User: My target is the UPF0301 protein CMQ55_02735 from a Gammaproteobacteria bacterium: MKSFKNKFLYFIEKVPGDFFSNTLIYLCEHDGNGAFGFIVNQPTDFTVSKFLSSIGSKSNNHITSFERLMRGGPVDLDKVFMLHNDRSISNANTSPLTDRLFLTSAPDVINSVNTNAGPNKFKLFLGYCGWSANQLESEIKNNSWHVIDANTDLIFDEPPHNLISAVSEDLGYDLSNISGESKKVH

The starting nanobody is: QVQLVESGGGSVQAGGSLRLSCAASGNISSIKLFGWFRQGPGKEREGVASIITALGITYYTDSVKGRFTISQDNAKNTIYLQMNSLKPEDTAMYFCAGARSNKASASWQALFDYWGRGTQVTVSS

Predicted complex (target, then binder):
């Protein structure tokens, strides 16, 4: 079985009102039991500082006033997850995804972004994208997703609105053109 | 286990306003996401707006952004859709929906476990 772990998934079908329209997903895990990942290019209307204040955090950190809480996916919309670059965060709720990318789900660790001791680069996600066994493979077979080698630095280094364009430049072709060509084959 | 009942539909001239209400009853605490959907004549049902119950975080489809506002009143267990600057293209049956947020899908509609019967909105030019 081929794993698409640590790839980007781009939603090919342009369906009005579809949850995944104009989404780029970073796939954190993919095995025989299923898959999960985060939409990396869809901010909410909440800043990170506003979100942290809503859960009672009083500490001020200069980096949270303009970062936005991201819409990570439709599963567990009452939970927040953090992608970050800080290897020194090594508690039980932190999973290394690559040598330079980590997933943390612990609330007290997420609260640390309000301090100077937090990670230099991070994104906070509300909810996640999940697939049951064989579901993602079926969706790829049915041309719902285009699979892309991930340059994970882009997750932190590009504004969300520019992320699809930045990935297209790395690929050498425009991802929006794939959707048009897929409609012709349809 | 959860019932959703819409009200507030009707007829209005273009440029007018309407406020839709969705009264929720039953095991409401299990609902993590409320949404409004609409289905125009001869069209597929489409998502309009949604609100995440825990934080009040909202999402709008591009065609209604800036004109429609979704909100919640937890004391009344009611979700509202304020619709301003209405256009004839907004004519549709409007549905309230609720999701437990416990499954993934490539379709917005499949995420929602509970649906109201709908309320008609007609916008005349």
């Amino acid at each position: 079985m081929k794993s698409f772990k640590n790839k980007f998934l781009y939603f090919i079908e342009k369906v009005p009102g579809d949850f995944f329209s104009n989404t780029l997903i970073y796939l954190c895990e993919h095995d025989g039991n299923g898959a999960f990942g985060f939409i990396v290019n869809q901010p909410t209307d909440f800043t990170v500082s506003k979100f942290l204040s809503s859960i009672g955090s009083k500490s001020n950190n200069h980096i949270t006033s303009f970062e936005r809480l991201m819409r990570g996916g439709p599963v567990d919309l009452d939970k927040v997850f953090m992608l970050h670059n800080d290897r020194s965060i090594s508690n039980a709720n932190t999973s290394p995804l690559t040598d330079r990318l980590f997933l943390t789900s612990a609330p007290d660790v997420i609260n640390s972004v309000n301090t100077n001791a937090g990670p230099n680069k991070f994104k906070l996600f509300l909810g996640y994208c999940g697939w049951s066994a064989n579901q993602l493979e079926s969706e790829i077979k049915n041309n719902s997703w285009h699979v892309i080698d991930a340059n994970t630095d882009l997750i932190f280094d590009e504004p969300p609105h520019n992320l699809i364009s930045a990935v297209s430049e790395d690929l050498g072709y425009d991802l929006s053109n794939i959707s048009g060509e897929s409609k012709k084959v349809h | 286990q959860v019932q959703l009942v819409e009200s507030g539909g009707g007829s209005v001239q273009a440029g007018g306003s309407l406020r839709l209400s969705c009264a929720a009853s039953g095991n409401i605490s299990s609902i993590k996401l409320f949404g409004w959907f609409r289905q125009g004549p001869g069209k597929e049902r489409e998502g309009v707006a949604s609100i995440i119950t825990a934080l009040g975080i909202t999402y709008y489809t591009d065609s209604v952004k800036g004109r429609f506002t979704i909100s919640q009143d937890n004391a009344k267990n009611t979700i509202y859709l304020q619709m301003n600057s209405l256009k004839p293209e907004d004519t549709a049956m409007y549905f309230c929906a609720g999701a437990r947020s416990n499954k993934a899908s490539a379709s917005w509609q499949a995420l929602f476990d509970y649906w109201g019967r709908g309320t008609q909105v007609t916008v005349s030019s």

What does the site look like?

Model: Every structure and outcome here is computed, and none comes from a binding experiment. Numbering is sequential along each chain, with no antibody scheme.

The binder's CDR1 and CDR3 meet the target loop from Pro74 to Asp78. CDR2 covers a hydrophobic patch around target Phe46, Phe51 and Leu126, while CDR3 also reaches target Phe19 and Gly130. Each mutant is compared with the parent sequence, the best design so far.

User: What does K32Q do?

Model: It leaves predicted binding about the same. In CDR1, Lys32 forms a salt bridge with target Asp78, whereas Gln32 hydrogen-bonds to the backbone of target Leu77. Binder Ser101 also loses its bonds to the backbone of target Asp76 and Leu77. Gains and losses may cancel, and the change is dropped.

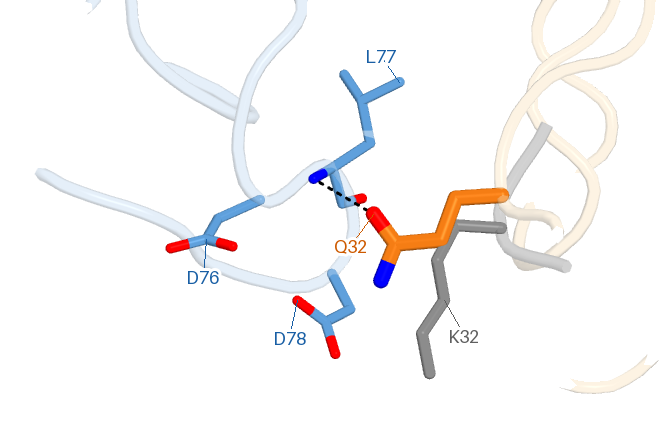
K32Q beside target Asp76, Leu77 and Asp78, with the old side chain gray, the new one orange and target residues blue. Here and below, any dashes link polar atoms that lie close in one sampled model; only those that persist from model to model count as bonds in the text.

User: And A104S, in CDR3?

Model: This mutant is predicted to bind more tightly and becomes the parent sequence. Ala104 only rests against target Gly130. Serine adds contact with target Cys129, a hydrogen bond to the Gly130 backbone and another from its own backbone to target Gln135. A small hydroxyl probably suits the strand's available backbone groups.

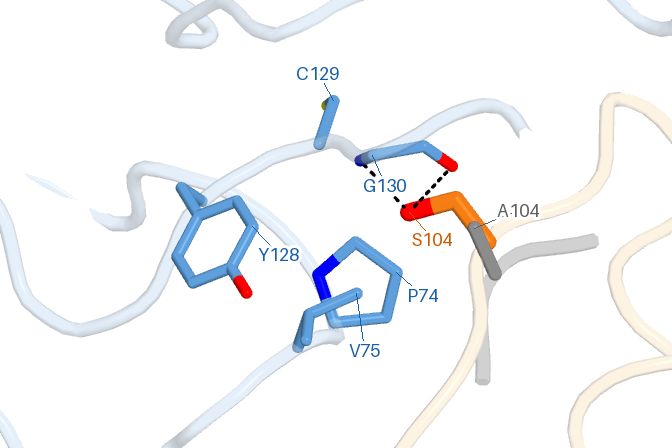
A104S near target Cys129 and Gly130.

User: What about I57P with N102L?

Model: The pair underperforms badly in silico and is discarded. In the parent sequence, CDR2's Ile57 lies against target Thr44 and Phe46, and CDR3's Asn102 grazes target Val75. The mutant has no reliable placement. Proline might distort CDR2, but either change could be responsible.

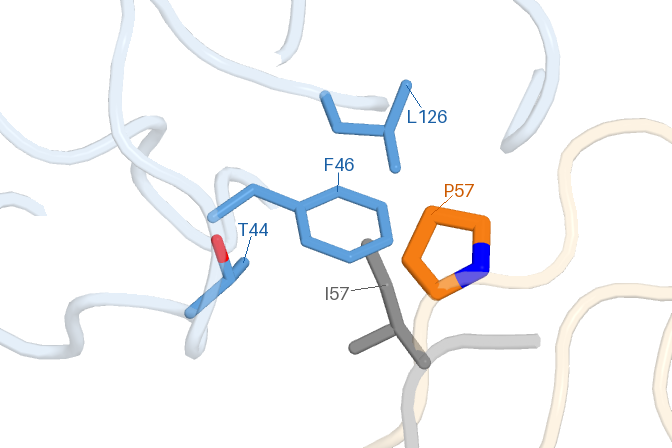
I57P near target Thr44, Phe46 and Leu126.

User: How do I52L and K103Y fare?

Model: They are predicted to bind much more weakly, so neither stays. CDR2's Ile52 normally contacts target Leu77 and Leu126, while CDR3's Lys103 skims target Pro74 and Val75. The new complex is too uncertain to explain the loss.

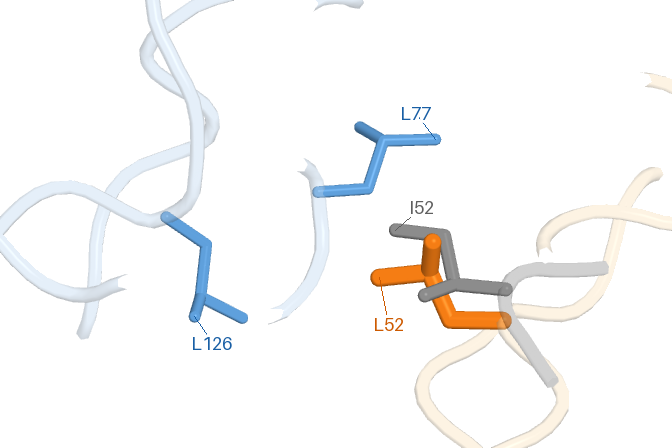
I52L beside target Leu77 and Leu126.

User: Suppose I52L comes with L55A instead?

Model: This mutant also underperforms severely in silico and is rejected, with no dependable binding geometry. Binder Leu55 reaches target Phe46 and Leu126, so alanine may leave that patch uncovered, though I52L could contribute too.

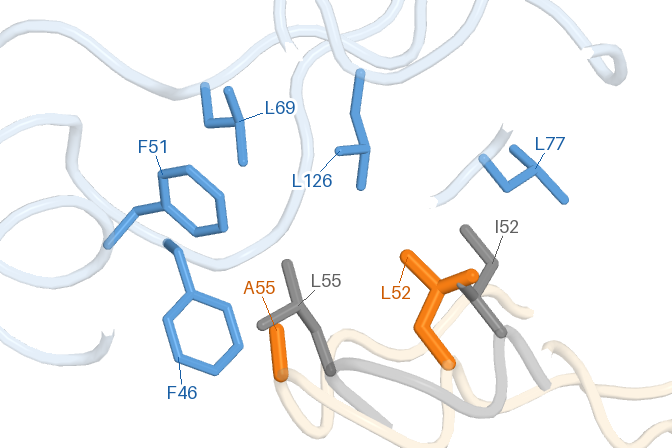
L55A and I52L among target Phe46, Phe51, Leu77 and Leu126.

User: What happens with L55M and S101M?

Model: Predicted binding is far weaker, and the parent sequence stands. Besides altering Leu55's hydrophobic contact, the pair removes the CDR3 Ser101 hydroxyl, which bonds to the backbone of target Pro74, Asp76 and Leu77. Methionine may crowd that loop, but no trustworthy structure shows it.

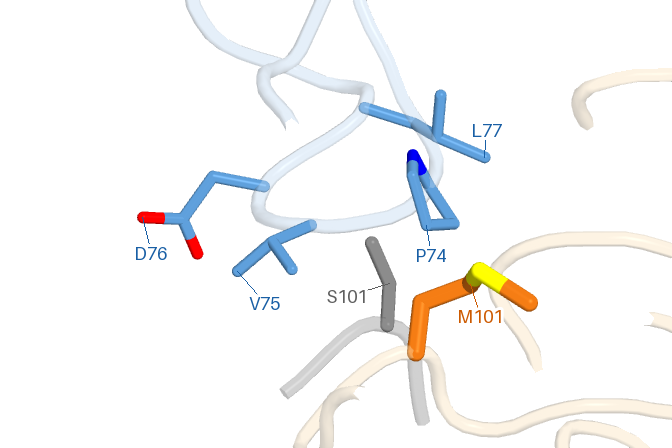
S101M against target Pro74 through Leu77.

User: And K32Q together with S101G?

Model: The combination outperforms the parent sequence in silico, and both changes carry forward. Gly101 gives up serine's side-chain contacts but keeps the backbone-to-backbone bond with target Asp76. Gln32 trades the salt bridge for hydrogen bonds to target Asp78 and the Leu77 backbone, and leans on Leu77. Since K32Q alone is neutral in the starting design, glycine may help the loop settle against glutamine.

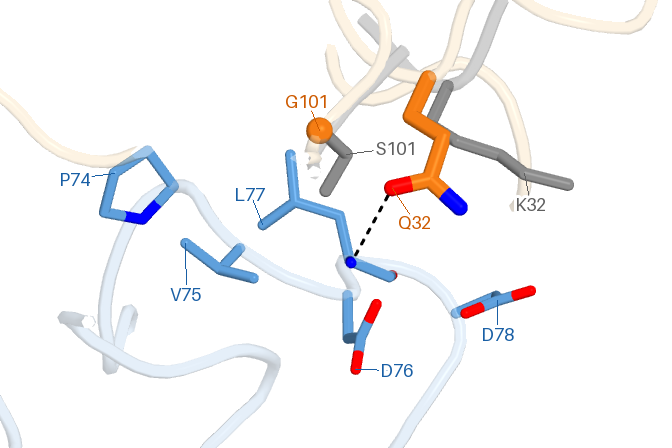
S101G and K32Q along target Pro74 through Asp78.

User: What do Y59F and G101Q give?

Model: They give a mutant predicted to bind far more weakly, which is set aside. CDR2's Tyr59, touching target Phe19, loses its hydroxyl, and position 101 gains bulk beside target Asp76. Crowding is plausible, but the binder's placement is unresolved.

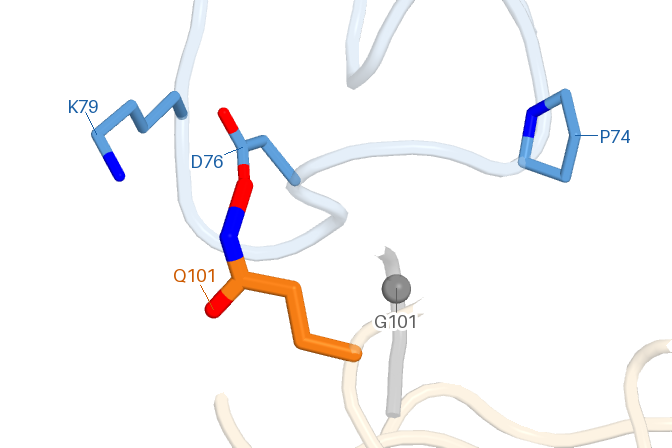
G101Q near target Pro74, Asp76 and Lys79.

User: How about G101L with L111V?

Model: These underperform heavily in silico and are not kept. With no credible complex, I can only infer that leucine crowds the approach to target Asp76, or that valine falls short of target Phe20 and Pro74, which CDR3's Leu111 reaches.

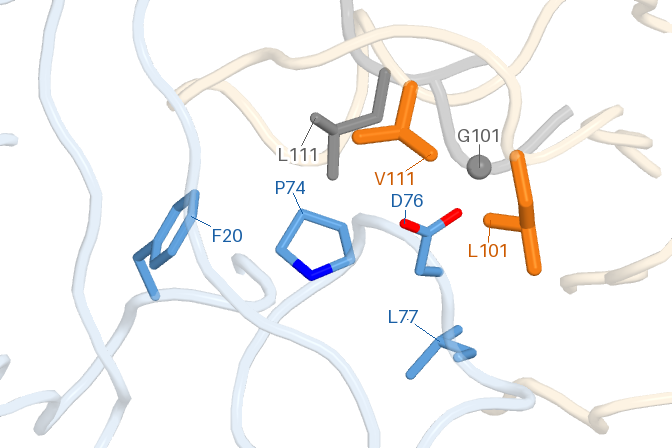
G101L and L111V with target Phe20, Pro74 and Asp76.

User: What if I57L, Y59I, A106Y and W108Y are combined?

Model: The mutant is predicted to bind more weakly, so all four are dropped. Binder positions 57 and 108 keep their partners, and Ile59 adds target Arg71. In CDR3, Tyr106 gains target Phe11 but loses alanine's backbone hydrogen bond to target Glu139. The contacts don't single out a cause.

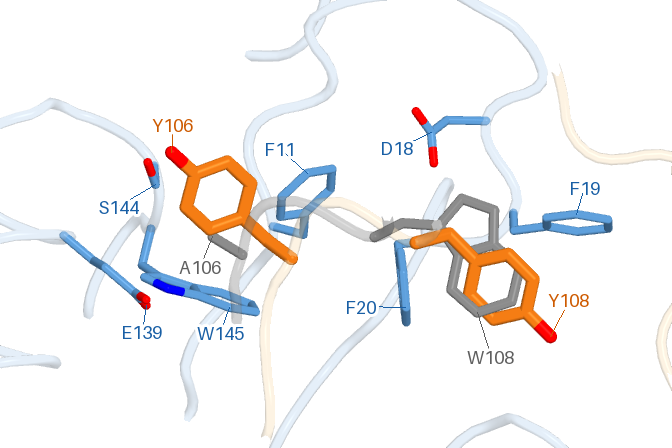
A106Y and W108Y near target Phe11, Phe19 and Glu139.

User: And L55V, G101Y, N102D and S105W?

Model: This set greatly underperforms in silico and is discarded, yielding no convincing arrangement. It shortens binder Leu55, which contacts target Phe51 and Leu126, and adds charge near target Val75. It also puts large rings at Gly101 and at Ser105, which brushes target Phe20, Gln135 and Glu139. Any of these could hurt.

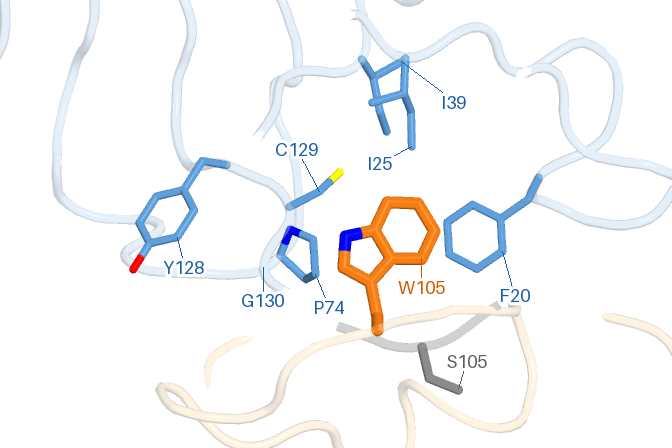
S105W near target Phe20, Pro74 and Tyr128.

User: What is the effect of I52V with K103R?

Model: Predicted binding is essentially unchanged, so the parent sequence remains. Val52 keeps target Leu77 but loses Leu126, and Arg103, like lysine, only skims the target. Binder Ser104 gains a backbone-to-backbone bond with target Gly130, perhaps offsetting the lost packing.

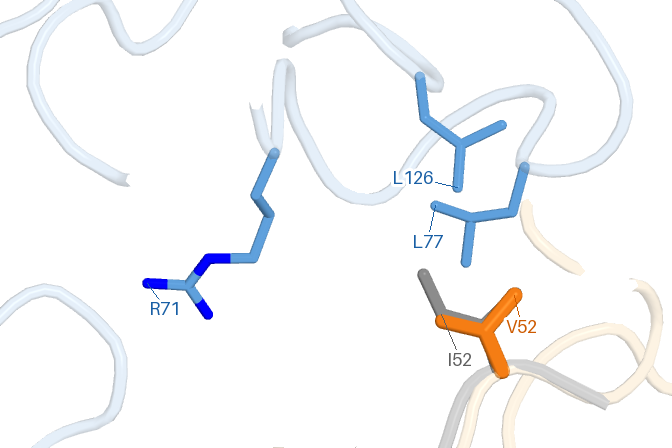
I52V beside target Arg71, Leu77 and Leu126.

User: And I52Y alone?

Model: It underperforms in silico and is rejected. Tyrosine retains target Leu77 and Leu126 and adds Arg71, so lost contacts are no explanation. Its large, polar-tipped ring may fit less comfortably than a compact aliphatic group.

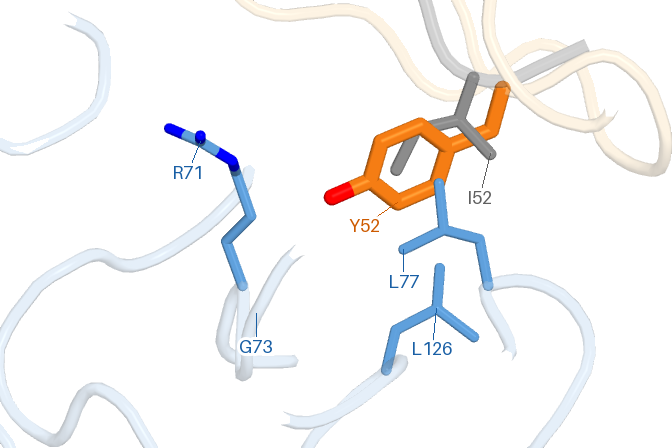
I52Y among target Arg71, Leu77 and Leu126.

User: What comes of S104T and A106T?

Model: Together they are predicted to bind more tightly, giving a new parent sequence. Thr104 preserves the hydrogen bonds to target Gly130 and Gln135 and now nestles against Phe20, Pro74 and Trp131. Thr106 loses its backbone bond to target Glu139 but adds Phe11 and Trp145, while binder Gln32 gains target Asp76. Extra nonpolar contact probably helps, though neither change is isolated.

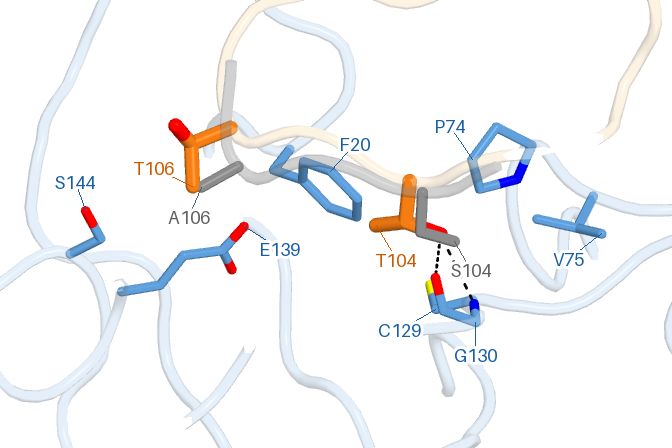
S104T and A106T with target Phe20, Pro74, Gly130 and Glu139.

User: How does L55F compare?

Model: It performs about equally in silico and is not adopted. The ring keeps target Phe51 and Leu126, exchanging Phe46 for the target's Ile55 and Asp78. This patch apparently tolerates a larger hydrophobe without rewarding it.

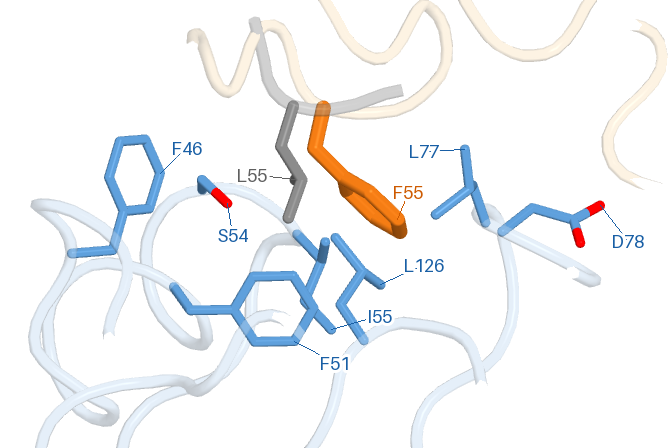
L55F among target Phe46, Phe51, Ile55 and Leu126.

User: What about Y59G, T106S, S107N and W108Y?

Model: This mutant outperforms in silico, and all four changes are kept. Ser106 loses target Phe11 but restores the backbone bond to target Glu139 and hydrogen-bonds to Ser144. Tyr108 touches target Phe20 as well as tryptophan's partner Phe19, and binder Thr104 gains target Cys129. Positions 59 and 107 make little contact before or after. The new bonds and aromatic packing may explain the gain, but the credit belongs to the set.

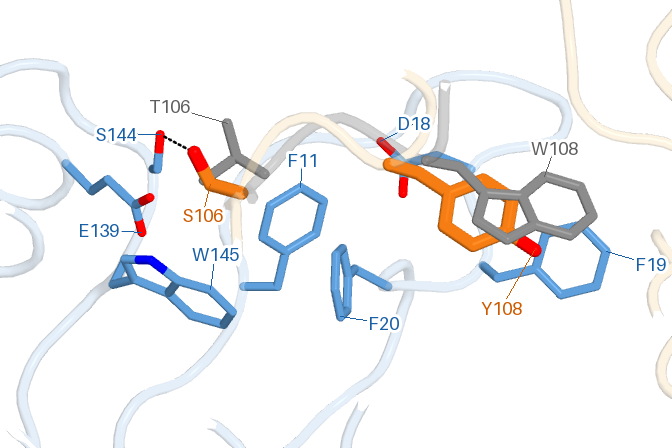
T106S and W108Y near target Phe19, Phe20, Glu139 and Ser144.

User: And L55Q with S105A?

Model: The pair is predicted to bind much more weakly and is dropped. Gln55 keeps target Leu126 and bonds to the Leu77 backbone, but loses Phe51. Position 105 stays marginal, yet binder Thr104 loses packing against target Gly130, and binder Ser106 its bonds to target Glu139 and Ser144. Both a polar amide in the hydrophobic patch and a shifted CDR3 could be costly.

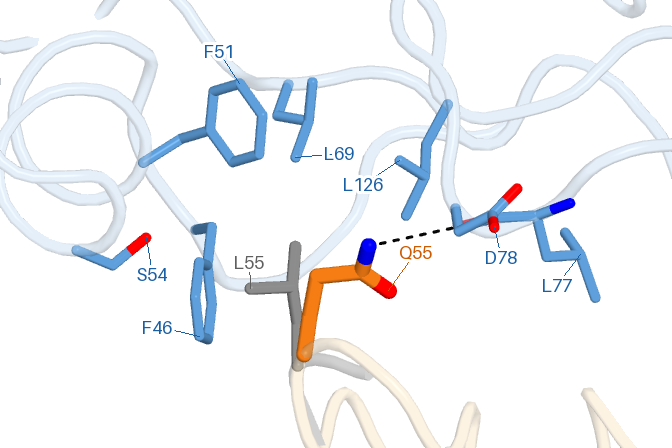
L55Q near target Phe51, Leu77 and Leu126.

User: What does G101V do?

Model: It underperforms by a wide margin in silico, so glycine stays. Valine touches target Pro74 and Val75 but loses the backbone bond to Asp76, and binder Gln32 loses its bond to target Leu77. The branched side chain seems to hold the two backbones apart.

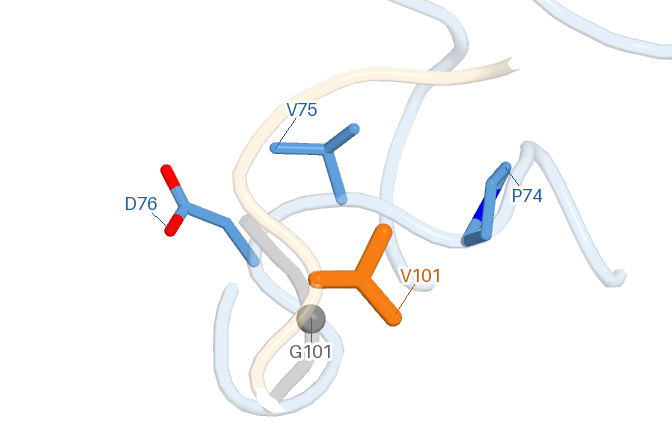
G101V beside target Pro74, Val75 and Asp76.

User: Which design is best overall?

Model: The one carrying K32Q, Y59G, S101G, A104T, A106S, S107N and W108Y has a confidently modelled interface and is predicted to bind far more tightly than the start: QVQLVESGGGSVQAGGSLRLSCAASGNISSIQLFGWFRQGPGKEREGVASIITALGITGYTDSVKGRFTISQDNAKNTIYLQMNSLKPEDTAMYFCAGARGNKTSSNYQALFDYWGRGTQVTVSS

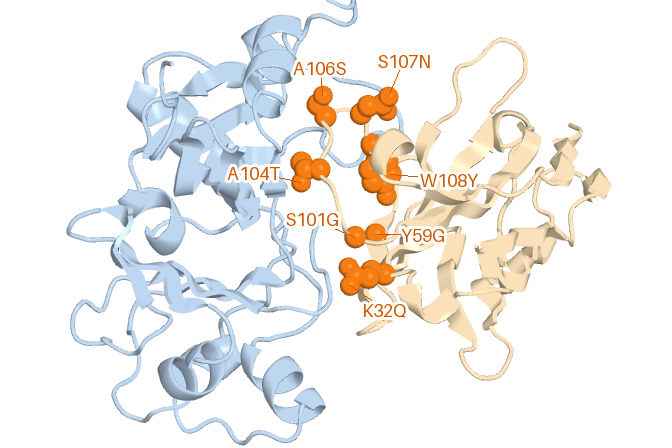
The final complex, with the target pale blue, the binder pale orange and side chains differing from the start as orange spheres.

User: So what does this target want from a binder?

Model: The predictions favor small CDR3 residues that allow close hydrogen bonding: Gly101 against the target's Asp76 backbone, Thr104 against target Gly130 and Gln135, and Ser106 against target Glu139 and Ser144. Paired with Gly101, Gln32 holds target Leu77 and Asp78.

They also favor hydrophobic side chains around these bonds. Binder Ile52, Leu55 and Ile57 cover target Leu77, Leu126, Phe51 and Phe46, while binder Tyr108 and Leu111 meet target Phe19, Phe20 and Pro74.

The clearest things to avoid are bulk at binder position 101 and tyrosine at 52. Small or polar residues at 55 also look unfavorable, although that evidence comes only from combined changes.